# Substitutions in a minibinder against a ribonuclease P protein

The target was the protein component of ribonuclease P from Capnocytophaga canimorsus. Its site combined a helix and neighbouring strands bearing hydrophobic side chains with loops and another helix rich in lysine and arginine.

Target sequence: MKTTDKAFGFPKSEKICSRKQIERLFTQGKKIQLFPLTLVYCSMNDFEQEVHFKVLMSVPKRNFKKAVHRNRIKRLMRENYRLQKQILEQIPDKYGFAFIFQGREMPDFKFVSERMKACFEKFIQEVS

Starting binder, a helical protein of 84 residues: SEDELDEILEELEEVADEEDWEKMFKLMVVLIMALIEIQDSEDEEEQEEYDNKLDVLIDFVDKNKKKMPKKLRKTMKLFIEFVE

A model of the two together, with the target as the first chain:
């Protein structure tokens, strides 16, 4: 039985920091758009990525002028990612993800949960 | 830093005038990484800096999009979508 402590982690090592990985993701990434989320994904097997997945998350300022509101949404997205990344364990390849929150209203946890799960289910379908 | 972002933005104008799109793309990636680093800051001065630099970047892309190769234009739109 795996402990829940690891399921809630979003360590710094899972944040995309490599210039070349960002270049790959934005030039070759594929999109899944399920309002309010856009997910861009790209294989990272040819990089020396030691973790299974690396993630960037953004909440555009055009819809939320105040940083505290954007950071609140980002925390909801990160929280949902931490809880849901286990459904991705079945994927053998390494990936980079970029999530963009496209909504204009503050979401609640459940809404982000449902939409992120839908994004990941479609991702699994597309790469399996 | 603010000075580093200003230098990158100034270099982008020169590179666009020279139509060196490969160098422009590399500078854009550096700029995006720098903007992501301060995007989450709750410091009002850093948020004003982010706003100002983002406005300059958006204007730059709009001004130069007709000159850009189509594939690069698509990538630039995605970059802007990510940071705006």
């Amino acid at each position: 039985m795996k402990t829940t402590d690891k399921a809630f982690g979003f360590p710094k090592s899972e944040k995309i920091c490599s210039r070349k990985q960002i270049e790959r993701l934005f030039t070759q990434g594929k999109k899944i758009q399920l309002f309010p989320l856009t997910l861009v994904y790209c294989s990272m097997n040819d990089f020396e990525q030691e973790v299974h997945f690396k993630v960037l998350m953004s909440v555009p300022k055009r819809n939320f002028k105040k940083a505290v509101h954007r950071n609140r949404i980002k925390r909801l997205m990160r929280e949902n990612y931490r809880l849901q990344k286990q459904i991705l364990e079945q994927i053998p390849d390494k990936y980079g993800f970029a999530f963009i929150f496209q909504g204009r209203e503050m979401p609640d946890f459940k809404f982000v949960s449902e939409r992120m799960k839908a994004c990941f289910e479609k991702f699994i379908q597309e790469v399996s | 830093s603010e000075d580093e972002l200003d230098e990158i933005l100034e270099e982008l104008e020169e590179v666009a005038d020279e139509e060196d799109w490969e160098k422009m793309f590399k500078l854009m990636v550096v700029l995006i990484m720098a903007l992501i680093e301060i995007q989450d800051s709750e410091d009002e001065e850093e948020q004003e800096e982010y706003d100002n630099k983002l406005d300059v970047l958006i204007d730059f892309v709009d001004k130069n999009k007709k000159k850009m190769p189509k594939k690069l234009r698509k990538t630039m739109k995605l970059f802007i979508e990510f940071v705006e």

All structures were computed, and every verdict on binding was likewise a calculation rather than a measurement. Each variant was built on the running best, initially the starting binder, and compared with it. Substituted residues always belong to the binder.

## The strand face and the basic helix

The first variant put tyrosine in place of Phe82 and methionine in place of Val83, and predicted binding was greatly weakened. Phe82 had lain against the target's Phe26, Leu56, Met57, Ser58, Ala98 and Ile100, while Val83 only grazed Ser58. The variant could not be placed reliably on the target. A hydroxyl may suit that largely nonpolar surface poorly, though the methionine could also have been responsible.

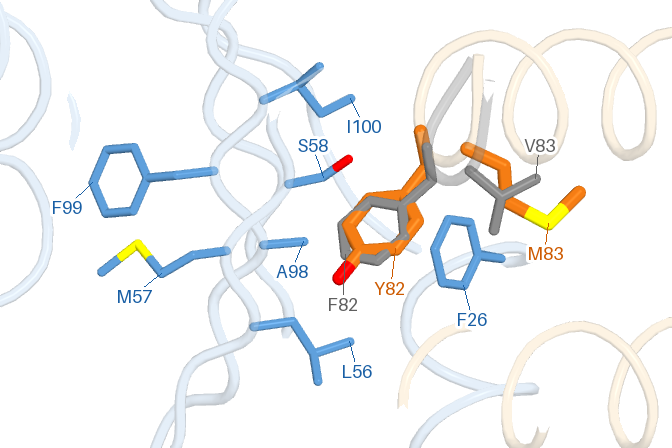
Tyrosine at 82 and methionine at 83 near target Phe26, Leu56 and Ile100, with old side chains gray, new ones orange and target residues blue. Dashes in these pictures mark polar contacts in a single prediction; the text goes by what most predictions agree on, which may be fewer bonds.

Binding was evaluated for arginine in place of Lys26 with leucine in place of Asp40, which were predicted to hurt it badly. Lys26 had no stable partner, but Asp40 had formed salt bridges with the target's Lys74 and Arg78. No trustworthy pose emerged. Removing a carboxylate from beside two positive charges seemed the likelier cause.

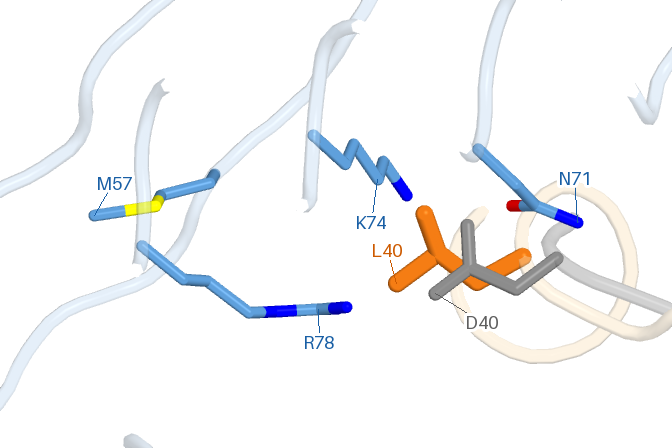
Leucine at 40, laid onto the earlier design's pose, with target Asn71, Lys74 and Arg78.

## Around the target's Phe26 and Lys61

For threonine in place of Leu54 and methionine in place of Phe79, the predicted effect was strongly favorable. Leu54 had made no lasting contact, whereas threonine hydrogen-bonded to the target's Lys61. Methionine kept the contact with the target's Phe26, and the binder's Phe25, Val29 and Ile32 now reached that ring too. A flexible side chain may have let them close in, although the new hydrogen bond could share the credit. This became the running best.

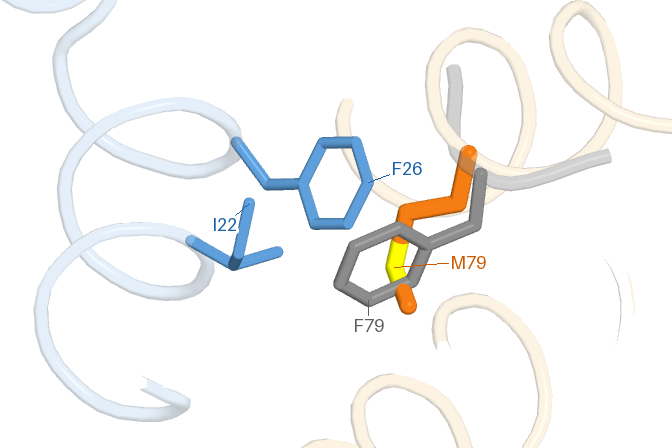
Methionine in place of Phe79, with target Ile22 and Phe26.

What asparagine in place of Asp55 and valine in place of Met79 produced was weaker predicted binding. A salt bridge to the target's Lys61 became a neutral hydrogen bond. Valine still touched the target's Phe26, but the binder's Phe25 and Val29 no longer did. Either the lost charge or the looser packing could have mattered.

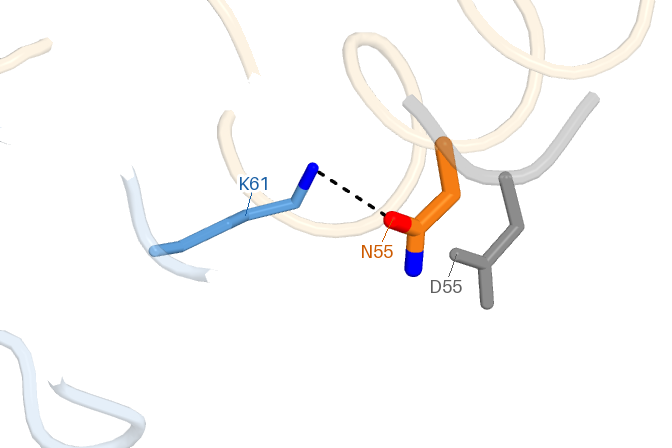
Asparagine in place of Asp55, with target Lys61.

Carrying serine in place of Phe82 and aspartate in place of Val83, the binder formed a far weaker computed interaction than the running best. No dependable pose was found. Serine presumably could not cover the hydrophobic surface that the ring had occupied, and aspartate added charge right beside it.

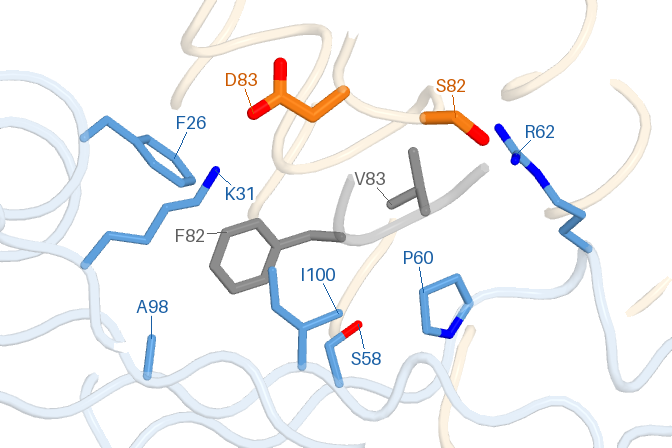
Serine at 82 and aspartate at 83, laid onto the earlier design's pose, with target Phe26, Ser58, Pro60 and Ile100.

The binder bearing histidine in place of Lys26 and leucine in place of Val83 was predicted to stick much worse. Histidine traded an unfavorable proximity to the target's Arg19 for a hydrogen bond to its Glu23, and leucine, like valine, only brushed the target's Pro60 and Lys61. Neither change explained the drop, but the binder's Phe25, Val29 and Ile32 all withdrew from the target's Phe26.

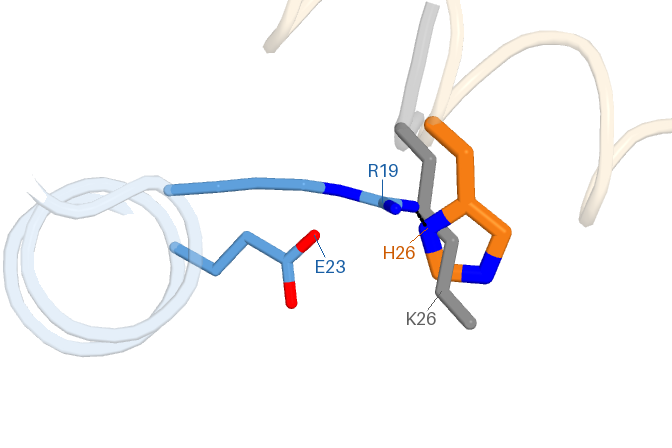
Histidine in place of Lys26, with target Arg19 and Glu23.

With glycine in place of Gln39 and methionine in place of Phe82, modelled binding was weakened. Gln39 had hydrogen-bonded to the target's Ser58, Val59, Arg70 and Lys74, while glycine offered just a backbone bond to Lys74. Methionine reached the target's Phe26 and Ile100 but no longer Leu56 or Ala98. Reduced coverage at both positions was a plausible cause.

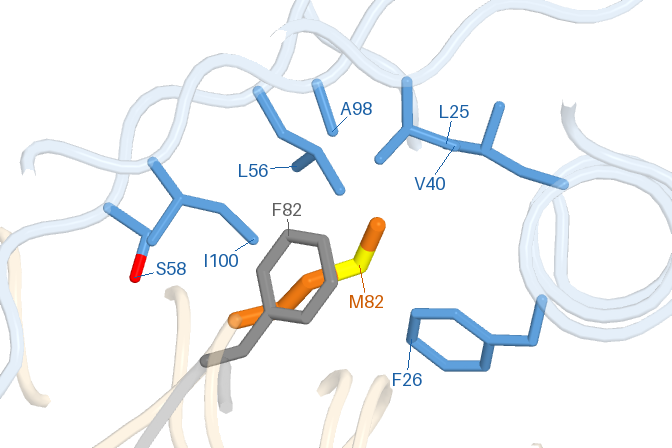
Methionine in place of Phe82, with target Phe26, Leu56, Ala98 and Ile100.

Binding was assessed for aspartate in place of Tyr50 with leucine in place of Met79, which hurt it in the prediction. Tyrosine had rested against the target's Lys61, and aspartate found no partner despite its complementary charge. Leucine touched the target's Phe26, but the binder's Phe25, Val29 and Ile32 lost it. As with valine, a branched residue at 79 may have accommodated them less well.

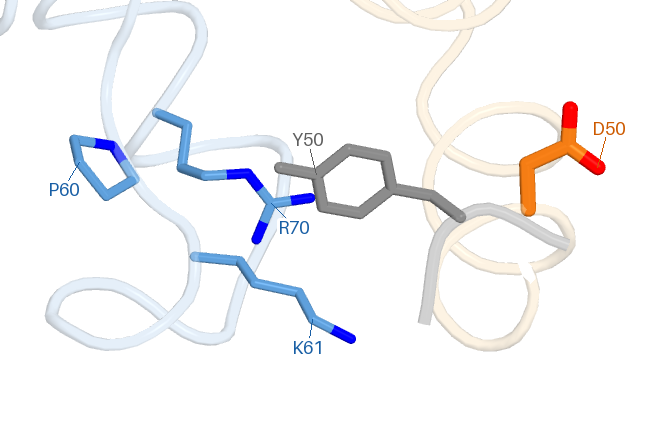
Aspartate in place of Tyr50, with target Pro60, Lys61 and Arg70.

## The binder's second helix

For leucine in place of Lys26 and histidine in place of Glu37, the computed effect was unfavorable. Leucine removed the positive charge near the target's Arg19 but scarcely met its Glu23. Histidine gave up the salt bridge from Glu37 to the target's Lys15 and gained nothing, which probably outweighed any relief from repulsion.

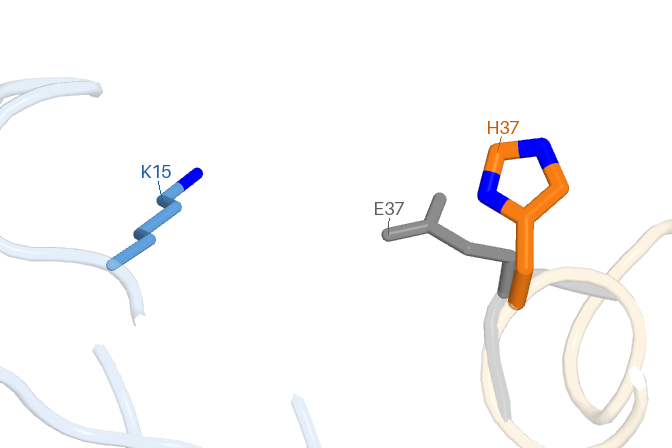
Histidine in place of Glu37, with target Lys15.

The next variant put lysine in place of Glu7, leucine in place of Phe25, glutamate in place of Met33 and methionine in place of Gln39, producing tighter predicted binding. Position 7 stayed out of contact, and Leu25 retained only the target's Thr27. Glu33 still lay against the target's Arg19 and Ile22 and added a salt bridge to Arg19. Met39 shed glutamine's side-chain hydrogen bonds but packed against the target's Ser58, while the binder's Lys26 paired with the target's Glu23. Better charge matching was a reasonable explanation, though no substitution was isolated. All four were carried forward.

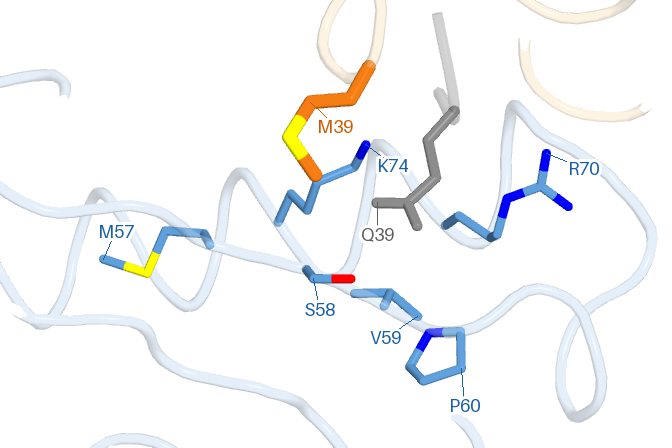
Methionine in place of Gln39, with target Ser58, Val59, Arg70 and Lys74.

## The binder's last helix and the hydrophobic patch

Carrying alanine in place of Tyr50 and phenylalanine in place of Leu78, the binder formed a modelled interaction that roughly matched that of the running best. Tyr50 by now only skimmed the target's Lys61, so alanine had little to lose. Phenylalanine met the same target residues as leucine, Phe26, Lys31 and Val40, and its extra bulk brought no evident advantage. The pair was not kept.

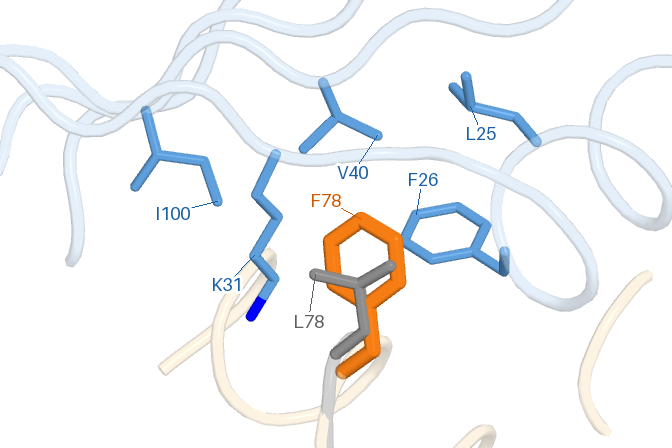
Phenylalanine in place of Leu78, with target Phe26, Lys31 and Val40.

The binder bearing asparagine in place of Thr75 and leucine in place of Phe82 was expected to hold on far less well. Asparagine kept the target's Thr27 but lost its Phe26. Leucine preserved most of the ring's contacts, though not the packing against the target's Ser58. Touching similar residues may not have meant filling the space equally well.

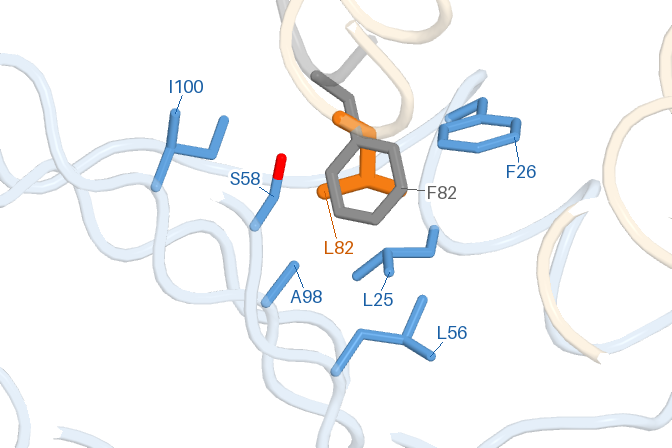
Leucine in place of Phe82, with target Phe26, Leu56, Ser58 and Ile100.

With arginine in place of Met39 and alanine in place of Phe82, predicted binding fell sharply. Arginine hydrogen-bonded to the backbone of the target's Met57, but brought positive charge close to its Lys74 and Arg78. Alanine packed only against the target's Phe26. Its backbone bond to the target's Ser58 survived, suggesting that this bond could not offset repulsion and lost packing.

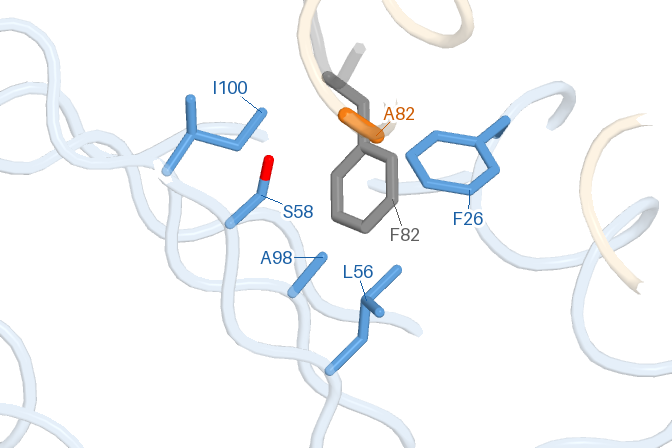
Alanine in place of Phe82, with target Phe26, Leu56, Ala98 and Ile100.

Binding was computed for leucine in place of both Glu42 and Phe82, which hurt it severely. Glu42 had been at the margin of the target's Arg75, and its replacement contacted nothing. Leu82 no longer packed against the target's Ser58 or Ala98. With so little contact to lose at 42, the missing ring looked the more probable cause.

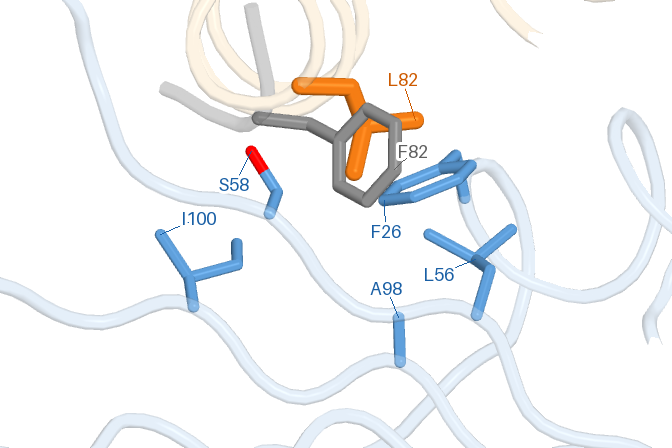
Leucine in place of Phe82, with target Phe26, Ser58, Ala98 and Ile100.

## The hydrophobic patch and its charged borders

For methionine in place of Ile32 and leucine in place of Ile38, the predicted effect was favorable. Ile32 had touched the target's Ile22, whereas the longer methionine reached its Phe26. Position 38 made no stable target contact with either side chain. Added packing around the ring may have helped, as may an internal adjustment at 38, even though the binder's Asp40 lost its salt bridge to the target's Lys74. This became the running best.

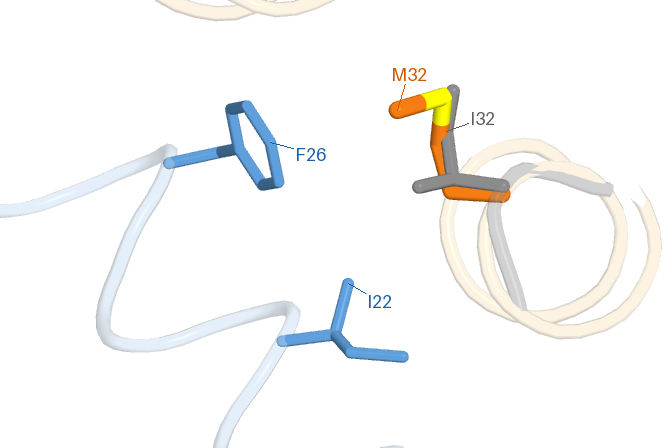
Methionine in place of Ile32, with target Ile22 and Phe26.

Lysine in place of Glu33, methionine in place of Glu42, lysine in place of Gln47 and leucine in place of Phe82 together produced much weaker computed binding. Salt bridges from 33 and 42 to the target's Arg19 and Arg75 disappeared, although Lys33 hydrogen-bonded to the backbone of its Cys17. Position 47 left the target's Ala67, and Leu82 lost the target's Leu56, Ala98 and Ile100. Charge matching and packing both deteriorated, so blame could not be apportioned.

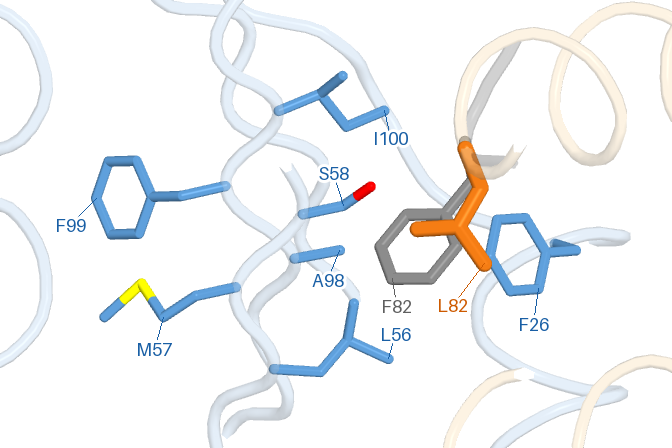
Leucine in place of Phe82, with target Leu56, Ser58, Ala98 and Ile100.

Carrying tryptophan in place of Asp51 and tyrosine in place of Thr54, the binder was predicted to interact far more weakly. Asp51 had formed a salt bridge with the target's Arg70, and both original residues had hydrogen-bonded to its Lys61. Tryptophan merely leaned on Lys61, tyrosine found no partner, and the binder's Asp55 lost its salt bridge to that lysine. This basic region apparently preferred compact polar partners to bulky rings.

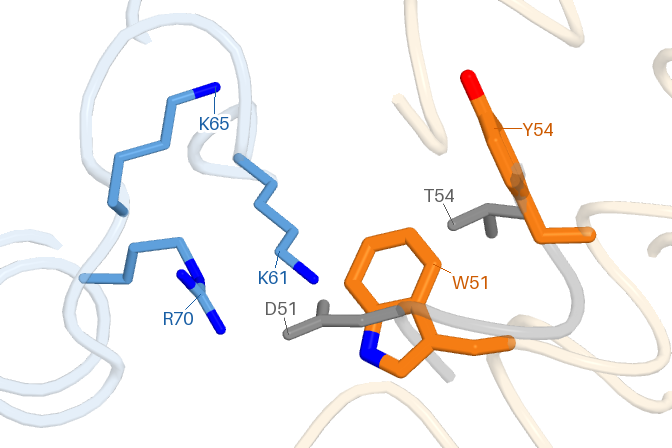
Tryptophan at 51 and tyrosine at 54, with target Lys61, Lys65 and Arg70.

The binder bearing valine in place of Glu33 and asparagine in place of Thr75 stuck less well in the prediction. Valine still packed against the target's Arg19 and Ile22 but could not form the salt bridge. Asparagine again lost the target's Phe26, perhaps for lack of threonine's methyl group. Either loss could have contributed.

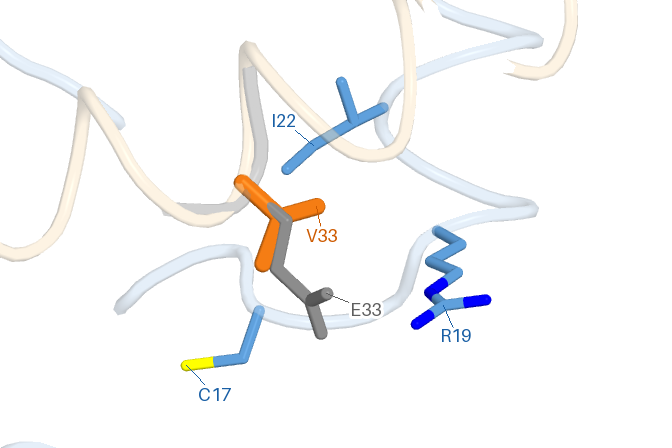
Valine in place of Glu33, with target Cys17, Arg19 and Ile22.

## What the target favored

The best design overall carried Lys7, Leu25, Met32, Glu33, Leu38, Met39, Thr54 and Met79. It was predicted to bind far better than the starting binder, with a confidently modelled interface.

Final sequence: SEDELDKILEELEEVADEEDWEKMLKLMVVLMEALIELMDSEDEEEQEEYDNKTDVLIDFVDKNKKKMPKKLRKTMKLMIEFVE

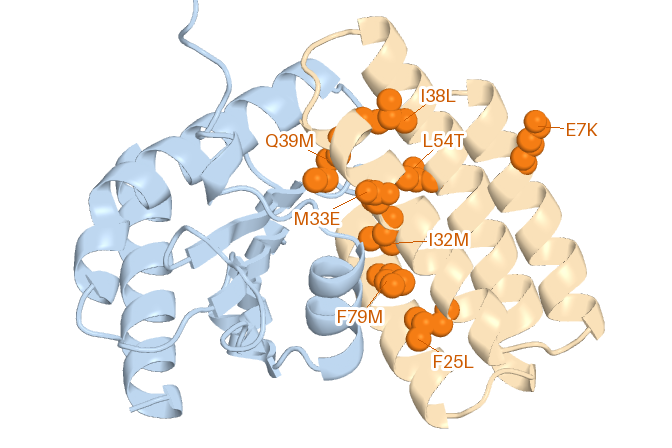
The whole final complex, with the target pale blue, the binder pale orange and side chains that differ from the start as orange spheres.

Substitutions always came in groups, so preferences at single positions remained inferences. The predictions most consistently favored phenylalanine at binder position 82, spanning the target's Phe26, Leu56, Ser58, Ala98 and Ile100. They also favored surrounding the target's Phe26 with flexible methionines at 32 and 79, threonine at 75 and a hydrophobic residue at 78, while the binder's Val29 and Ile36 covered the target's Ile22.

Around that core, the predictions favored acidic binder residues facing the target's positive charges: Glu33 at Arg19, Asp40 at Lys15 and Arg78, Glu42 at Arg75, Asp51 at Arg70 and Asp55 at Lys61, with a small hydrogen-bonding Thr54 alongside. The binder's Glu81 and Glu84, never varied, paired with the target's Lys31 and Arg62.

The designs with poorer predicted binding were those that replaced the binder's Phe82, even with tyrosine or leucine, removed its paired carboxylates, or introduced positive charge at 33 or 39, branched side chains at 79, or large aromatics at 51 and 54.